# A nanobody against Excinuclease ABC subunit C

The starting design is a 126-residue nanobody that lays its CDR3 loop along a strand of its target, Excinuclease ABC subunit C from Roseivirga.

Target sequence: MAYGGSVYILTNKNKTTLYTGVTSDLGARLRQHRNKAFPNSFTARYNLTVLVYMEHFSSIEEAIQREKAIKAKTRANKEKLIDSVNPNWDDLANEVLNW

Starting nanobody: QVQLVESGGGLVQPGGSLRLSCAASGSDFIVLSSGWYRQAPGKQRELVAHITGGGSTNYADSVKGRFTISRDNAKNTVYLQMNSLKPEDTAVYYCNERVLKREPSSSRWVLAPPSWGQGTQVTVSS

Predicted complex (target, then binder):
Amino acid sequence: MAYGGSVYILTNKNKTTLYTGVTSDLGARLRQHRNKAFPNSFTARYNLTVLVYMEHFSSIEEAIQREKAIKAKTRANKEKLIDSVNPNWDDLANEVLNW
Amino acid sequence: QVQLVESGGGLVQPGGSLRLSCAASGSDFIVLSSGWYRQAPGKQRELVAHITGGGSTNYADSVKGRFTISRDNAKNTVYLQMNSLKPEDTAVYYCNERVLKREPSSSRWVLAPPSWGQGTQVTVSS
Repeated sequence: MAYGGSVYILTNKNKTTLYTGVTSDLGARLRQHRNKAFPNSFTARYNLTVLVYMEHFSSIEEAIQREKAIKAKTRANKEKLIDSVNPNWDDLANEVLNW
Repeated sequence: QVQLVESGGGLVQPGGSLRLSCAASGSDFIVLSSGWYRQAPGKQRELVAHITGGGSTNYADSVKGRFTISRDNAKNTVYLQMNSLKPEDTAVYYCNERVLKREPSSSRWVLAPPSWGQGTQVTVSS
């Protein structure tokens, strides 16, 4: 596990809604989503549990700036970003839970 | 940048064993997961075994109990121990890894497209 921060994109199983987030501990954040620790959150209400994209930075401040940049992208540009590294939109969550 | 090399294939009699190796080389990468896949002539490539960086494994039903995937992190090498081989296991076996790569001159780590090796032939025949 590396210090710093991660920016990530979640979707639902039907791939109709995208959510961009940032966290200092991606494994812990993903466990929270699975357990619906925040049941009134956007991600819980729309069942956004599929991790389709991530980047990691050595500082949380860099991750926060990147998160803002990704949030500002159009849906089409977010899809291009995902497709460039995860063209099948595989769920990456289990690969990072113990990371 | 990350290069994968499979080895350990060959010709073996039914009931025999082989151990495949997939060595990863390169700099500034973190392995998130590794997998072994196989493709017989005229068939689609299929997953055989998968292991995450945390050690969780998953196997195709056709190989459960006979094949074991493992990883040696010190050597950046993933293995497939294949026991009780059957003629139906004849195929080219490929390894694949999902990695984060550090961009040059940067603190940013990004997903790379999945990396594949060139494959190693396994033939089970009497």

Numbering runs sequentially along each chain, without an antibody scheme. All structures and outcomes come from prediction, and none is confirmed by experiment.

The nanobody's Trp109 pairs backbone to backbone with the target's His56, while Leu100 and Leu111 cover hydrophobic surface around the target's Met54. Its Arg98 forms salt bridges with the target's Asp90 and Glu95, and Arg108 forms another with Glu55. From CDR1 and CDR2, Ser33 and Thr52 also meet the target's Glu95. Each trial mutates the working design, the best nanobody so far, and is compared with it.

## The CDR3 strand and its neighbours

Trial 1 changes serine 107 to tryptophan, and the modelled interaction gets weaker. Serine hydrogen-bonds to the target's Ser58 and Glu62, and a bulky indole probably cannot take its place. The variant has no reliable pose.

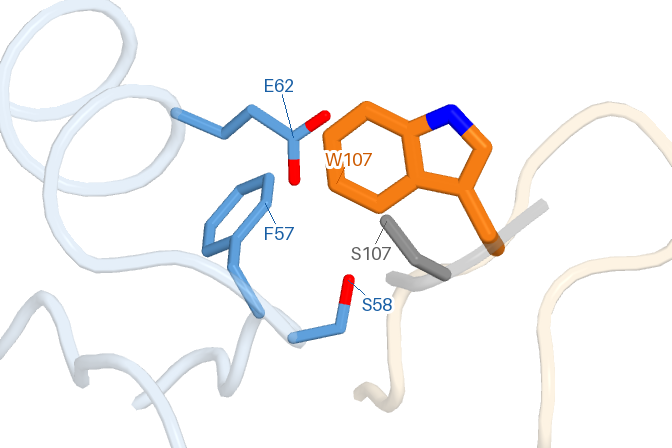
Serine 107 to tryptophan near the target's Phe57, Ser58 and Glu62, with the old side chain gray, the new one orange and target residues blue. Throughout, dashed lines are the polar contacts of just the one model drawn; a bond that most other predictions lack is treated as absent in the text.

In trial 2, leucine 32 to isoleucine and leucine 111 to tryptophan make predicted affinity much lower. Leu32 only grazes the target, but Leu111 rests against its Tyr53, Met54, Val85 and Leu92. Tryptophan may overfill that patch, though the variant cannot be placed with confidence.

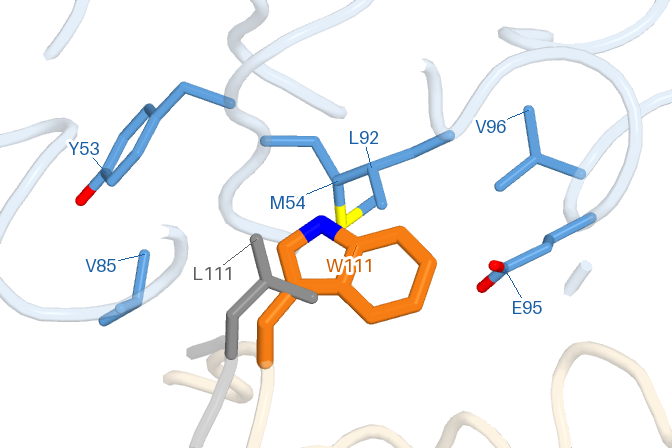
Leucine 111 to tryptophan near the target's Tyr53, Met54, Val85 and Leu92.

Trial 3 pairs arginine 98 to lysine with arginine 108 to leucine and is expected to reduce affinity sharply. Both arginines bridge to target carboxylates. Lysine keeps the charge without the broad guanidinium group, and leucine has neither. With no dependable pose, either could be responsible.

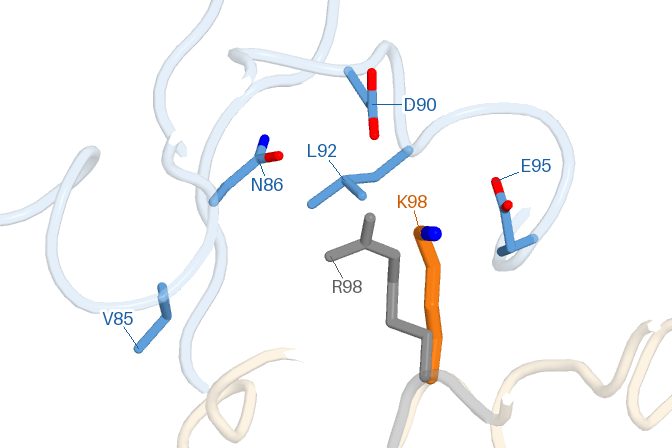
Arginine 98 to lysine near the target's Asp90, Leu92 and Glu95.

Trial 4 combines leucine 32 to isoleucine, threonine 52 to aspartate, serine 107 to aspartate and leucine 111 to threonine. It is far inferior by the score. The binding mode is uncertain, but the aspartates replace neighbours of the target's Glu95 and Glu62, inviting repulsion, and threonine offers less hydrophobic surface than leucine.

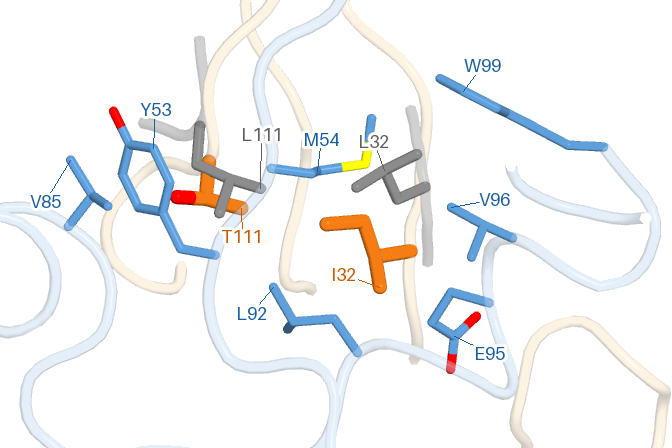
Leucine 111 to threonine and leucine 32 to isoleucine near the target's Met54, Leu92 and Val96.

Predicted affinity is lower in trial 5, which changes leucine 32 to valine, glycine 54 to valine, arginine 108 to histidine and leucine 111 to isoleucine. Histidine, short and mostly neutral, is unlikely to keep the salt bridge to the target's Glu55, although the model settles on no pose. The starting design remains the working design.

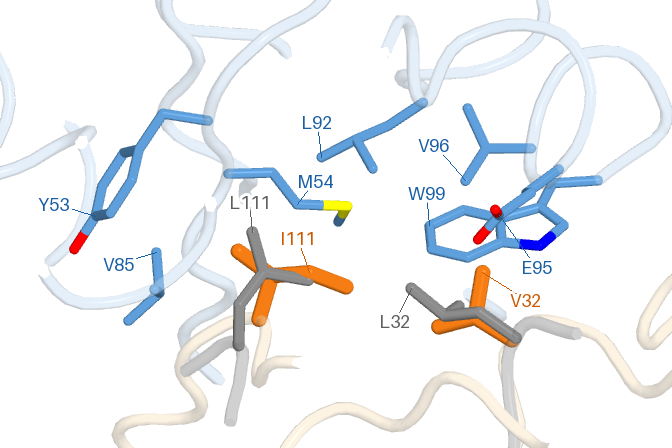
Leucine 111 to isoleucine and leucine 32 to valine near the target's Met54, Leu92 and Val96.

## The flanks of CDR3 and the shorter loops

Trial 6 changes proline 113 to arginine, and the modelled interaction gets much stronger. Proline brushes the target's Ser84 and Val85, whereas arginine lightly touches its Asp90. Meanwhile the nanobody's Val110 loses its packing against Glu55, and Leu111 against Leu92. These contacts do not explain the gain, though positive charge near an acidic surface or a freer backbone may help. Arg113 joins the working design.

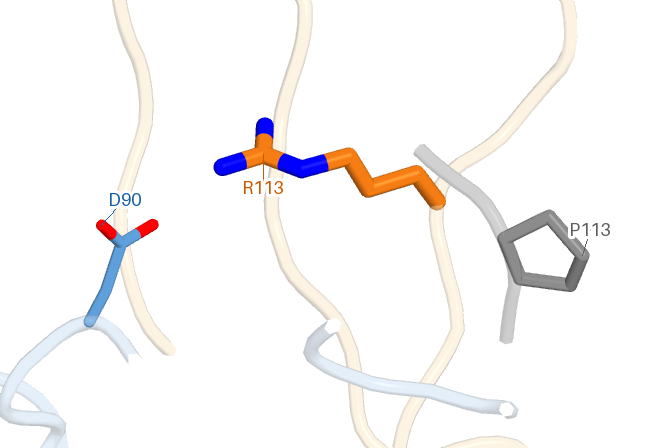
Proline 113 to arginine near the target's Asp90, with the old binder laid onto the new pose.

Trial 7 makes four mutations: isoleucine 30 to valine, serine 33 to glycine, arginine 98 to asparagine and serine 107 to lysine. Predicted affinity is far lower, and no trustworthy pose emerges. The set removes the hydroxyls that bond to the target's Glu95 and Glu62, along with the charge that pairs with its Asp90 and Glu95.

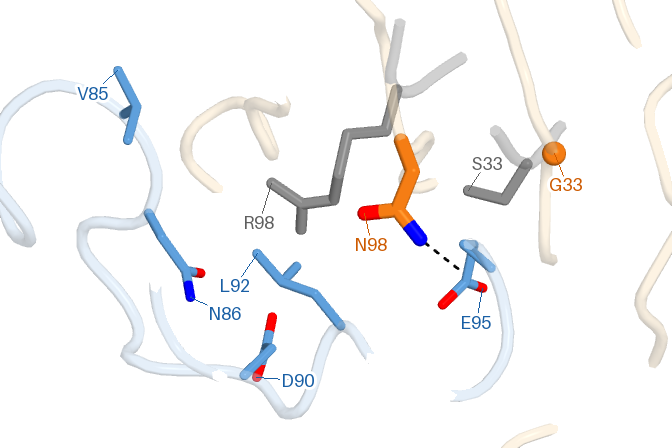
Arginine 98 to asparagine and serine 33 to glycine near the target's Asp90 and Glu95.

Glycine 53 to leucine and serine 107 to glycine, in trial 8, are expected to reduce affinity greatly. Leu53 gains packing against the target's Trp99, but Gly107 keeps neither the backbone hydrogen bond to Ser58 nor the bond to Glu62. The new hydrophobic contact apparently cannot make up for that polar anchor.

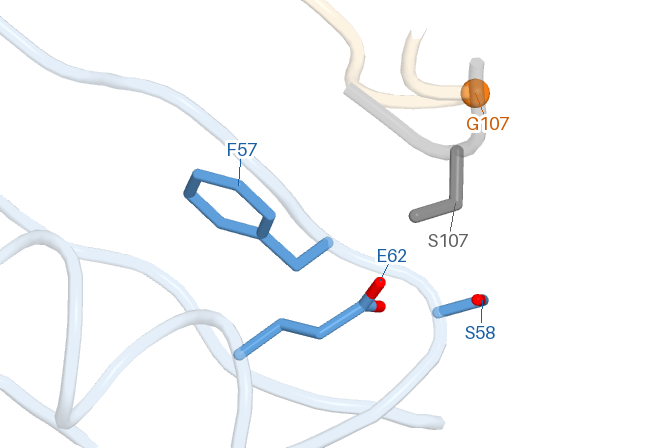
Serine 107 to glycine near the target's Phe57, Ser58 and Glu62.

With leucine 32 to tyrosine and serine 107 to arginine, trial 9 is far inferior by the score. In the working design Leu32 lies against the target's Val96 and Trp99, where tyrosine may be too large. Arginine complements the target's Glu62 in charge but is much longer than serine. The variant's placement is unreliable, so both explanations are tentative.

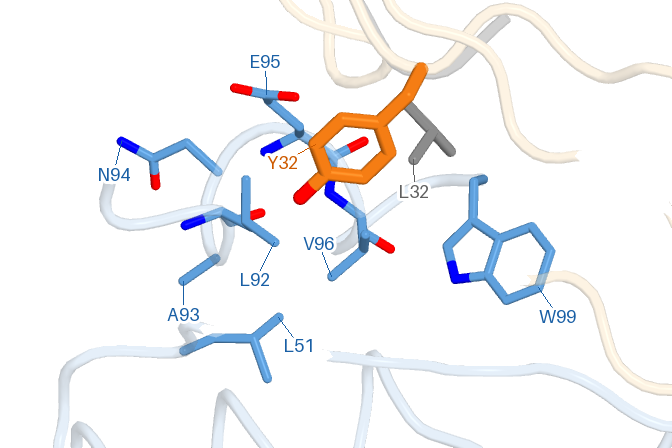
Leucine 32 to tyrosine near the target's Val96 and Trp99, with the variant laid onto the earlier design's pose.

## Along the target's Met54 and His56

Trial 10 changes tryptophan 109 to histidine, and predicted affinity is lower. The backbone hydrogen bond to the target's His56 survives, but packing against that residue disappears. The nanobody's Ser107 rearranges its bonding to Ser58, Val110 regains Glu55, and Leu111 slips off Met54. Reduced packing along the strand plausibly accounts for the decline.

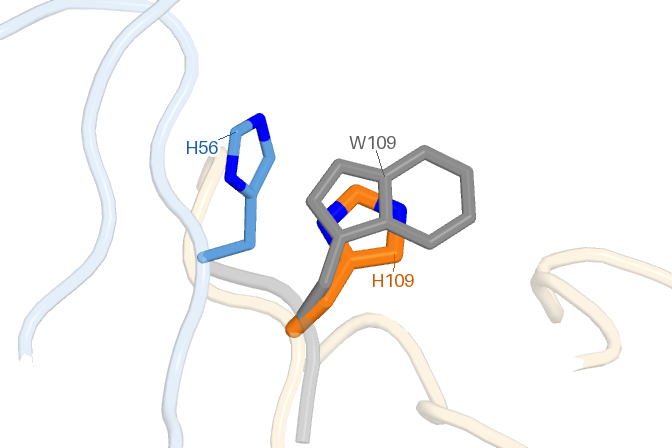
Tryptophan 109 to histidine beside the target's His56.

In trial 11, leucine 32 to serine, histidine 50 to lysine, threonine 52 to serine and serine 107 to tyrosine make the modelled interaction much weaker. The serines offer less surface to the target's Val96, Trp99, Asn94 and Glu95, and tyrosine displaces the small hydroxyl donor beside Glu62. No convincing pose remains to separate these effects.

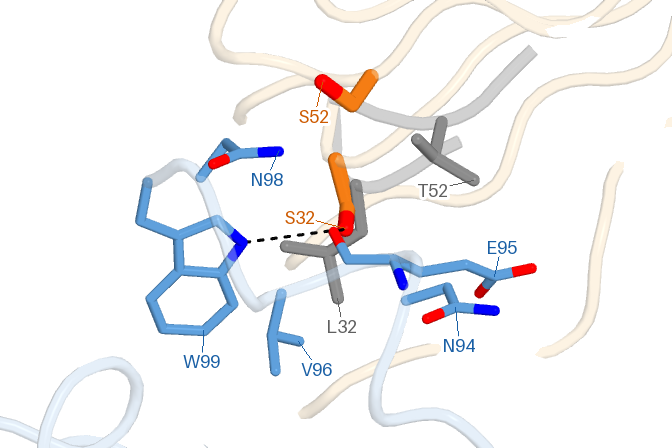
Leucine 32 to serine and threonine 52 to serine near the target's Asn94, Glu95, Val96 and Trp99.

Trial 12, serine 33 to asparagine with leucine 111 to isoleucine, is expected to reduce affinity. Asn33 adds a hydrogen bond to the backbone of the target's Glu95. Ile111 gains a backbone bond with Met54 and touches Leu92, but leaves Tyr53 and Val85. The nanobody's Arg98 also loses its salt bridge to Asp90, so the extra hydrogen bonds seem to cost more valuable contacts.

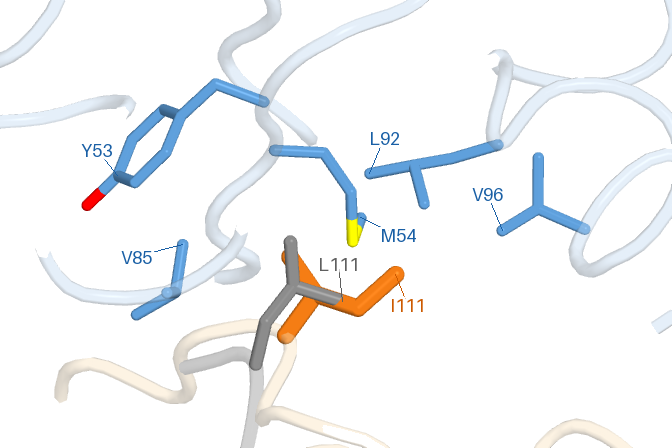
Leucine 111 to isoleucine near the target's Tyr53, Met54, Val85 and Leu92.

Trial 13 changes glycine 54 to threonine, arginine 98 to histidine, serine 107 to glutamine and tryptophan 109 to threonine. Predicted affinity is much lower. Residues that grip the target's Asp90, Glu62 and His56 are all replaced at once, and the pose is too uncertain to single one out.

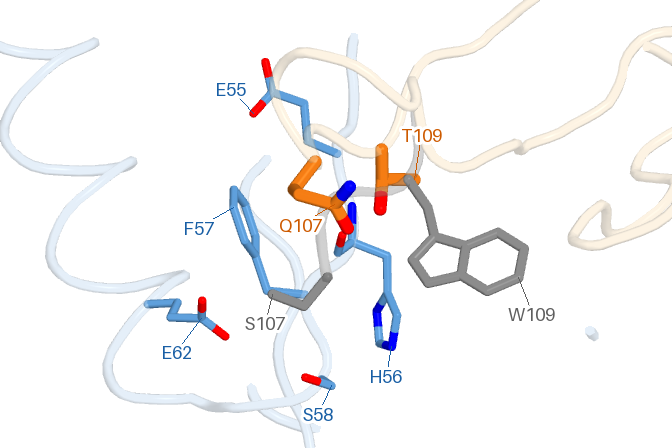
Tryptophan 109 to threonine and serine 107 to glutamine near the target's His56, Ser58 and Glu62, with the variant laid onto the earlier design's pose.

The modelled interaction gets far weaker in trial 14, with histidine 50 to lysine and leucine 100 to tryptophan. His50 barely reaches the target's Glu95, whereas Leu100 nestles against its Met54 and Trp99. An indole may crowd that spot, but there is no firm pose to show it.

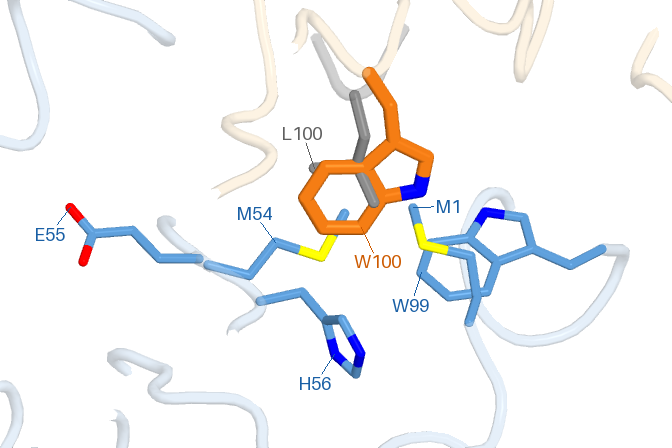
Leucine 100 to tryptophan near the target's Met54 and Trp99.

Trial 15 combines tryptophan 109 to threonine with leucine 111 to valine and is inferior by the score. Val111 keeps leucine's contacts and adds the target's Leu92 and a backbone bond with Met54. Thr109 holds the backbone bond to His56 but loses the packing, as histidine does in trial 10, which makes it the likelier cause. The working design still carries only Arg113 as a mutation.

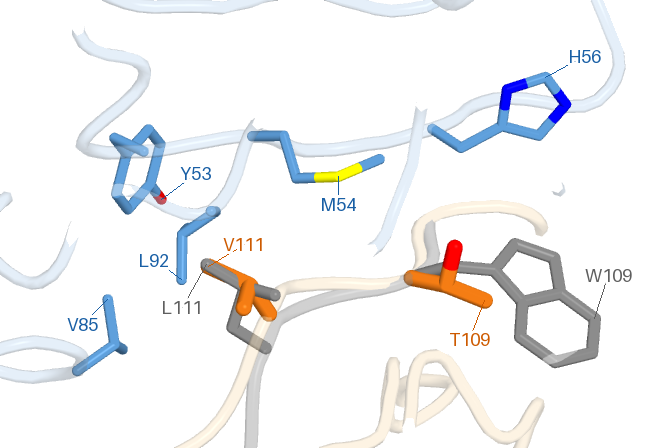
Leucine 111 to valine and tryptophan 109 to threonine near the target's Met54, His56 and Leu92.

## The rim of the interface

Trial 16 changes glycine 53 to serine, arginine 102 to glutamine, tryptophan 109 to histidine and proline 114 to glutamate. Predicted affinity is higher. Ser53 skims the target's Glu95 and Trp99, Gln102 makes no lasting contact, and Glu114 sits near the like-charged Asp90. His109 again keeps only its backbone bond to His56, while Ser107 now bonds to both the backbone and side chain of Ser58. The contacts give no clear reason for the gain. Since His109 alone is unfavorable, the other mutations presumably offset it or alter its setting. All four are carried forward.

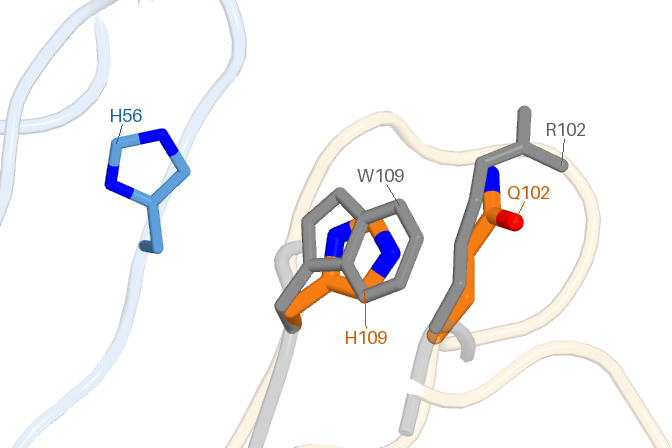
Tryptophan 109 to histidine and arginine 102 to glutamine, with the target's His56.

Valine 99 to threonine and alanine 112 to glutamine, in trial 17, are expected to enhance affinity. Position 99 makes no steady contact before or after, and position 112 still only grazes the target's Val85. However, the nanobody's His109 now packs against His56, suggesting an indirect effect on how the loop sits. Both mutations are kept.

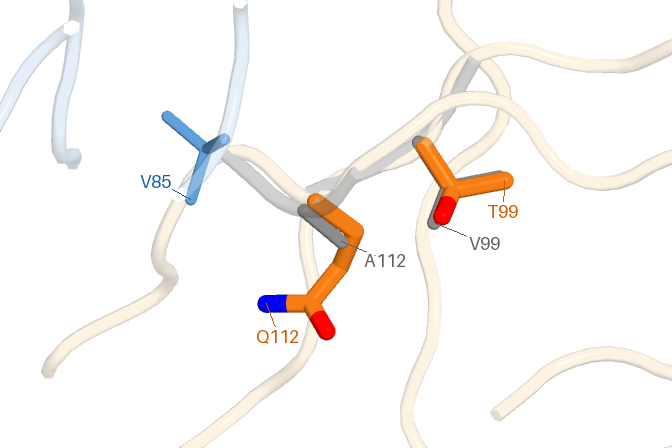
Alanine 112 to glutamine and valine 99 to threonine, with the target's Val85.

## What this target asks of a binder

The design from trial 17 is the best overall, with a confidently modelled interface and much higher predicted affinity than the start. It carries Ser53, Thr99, Gln102, His109, Gln112, Arg113 and Glu114.

Final nanobody: QVQLVESGGGLVQPGGSLRLSCAASGSDFIVLSSGWYRQAPGKQRELVAHITSGGSTNYADSVKGRFTISRDNAKNTVYLQMNSLKPEDTAVYYCNERTLKQEPSSSRHVLQRESWGQGTQVTVSS

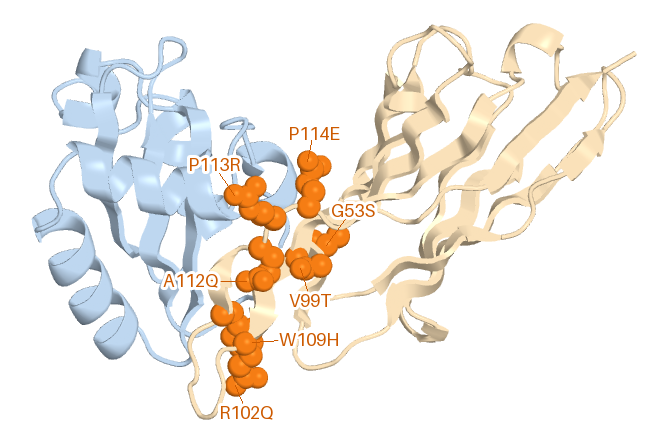
The final complex, with the target pale blue, the binder pale orange and side chains that differ from the start as orange spheres.

The predictions favor a CDR3 that pairs with the target's strand, through backbone bonds from binder position 109 to His56 and from 111 to Met54, with a ring at 109 that can also pack on His56. They favor leucines at binder positions 32, 100 and 111, covering the target's Tyr53, Met54, Val85, Leu92, Val96 and Trp99.

Among polar contacts, they favor the binder's Ser107 against the target's Ser58 and Glu62, Ser33 and Thr52 against Glu95, and Arg98 and Arg108 against Asp90 and Glu55. Arg113 is the one mutation that helps in isolation, and in the final model it bonds to the backbone of the target's Asp83 and Ser84 and packs on Ser84, Val85 and Pro87.

The predictions argue against replacing the binder's Ser107, Arg98 or Arg108, putting large aromatics in place of the three leucines, or shrinking residue 109 on its own. Most of these warnings rest on combined mutations, so they are less certain for any single position.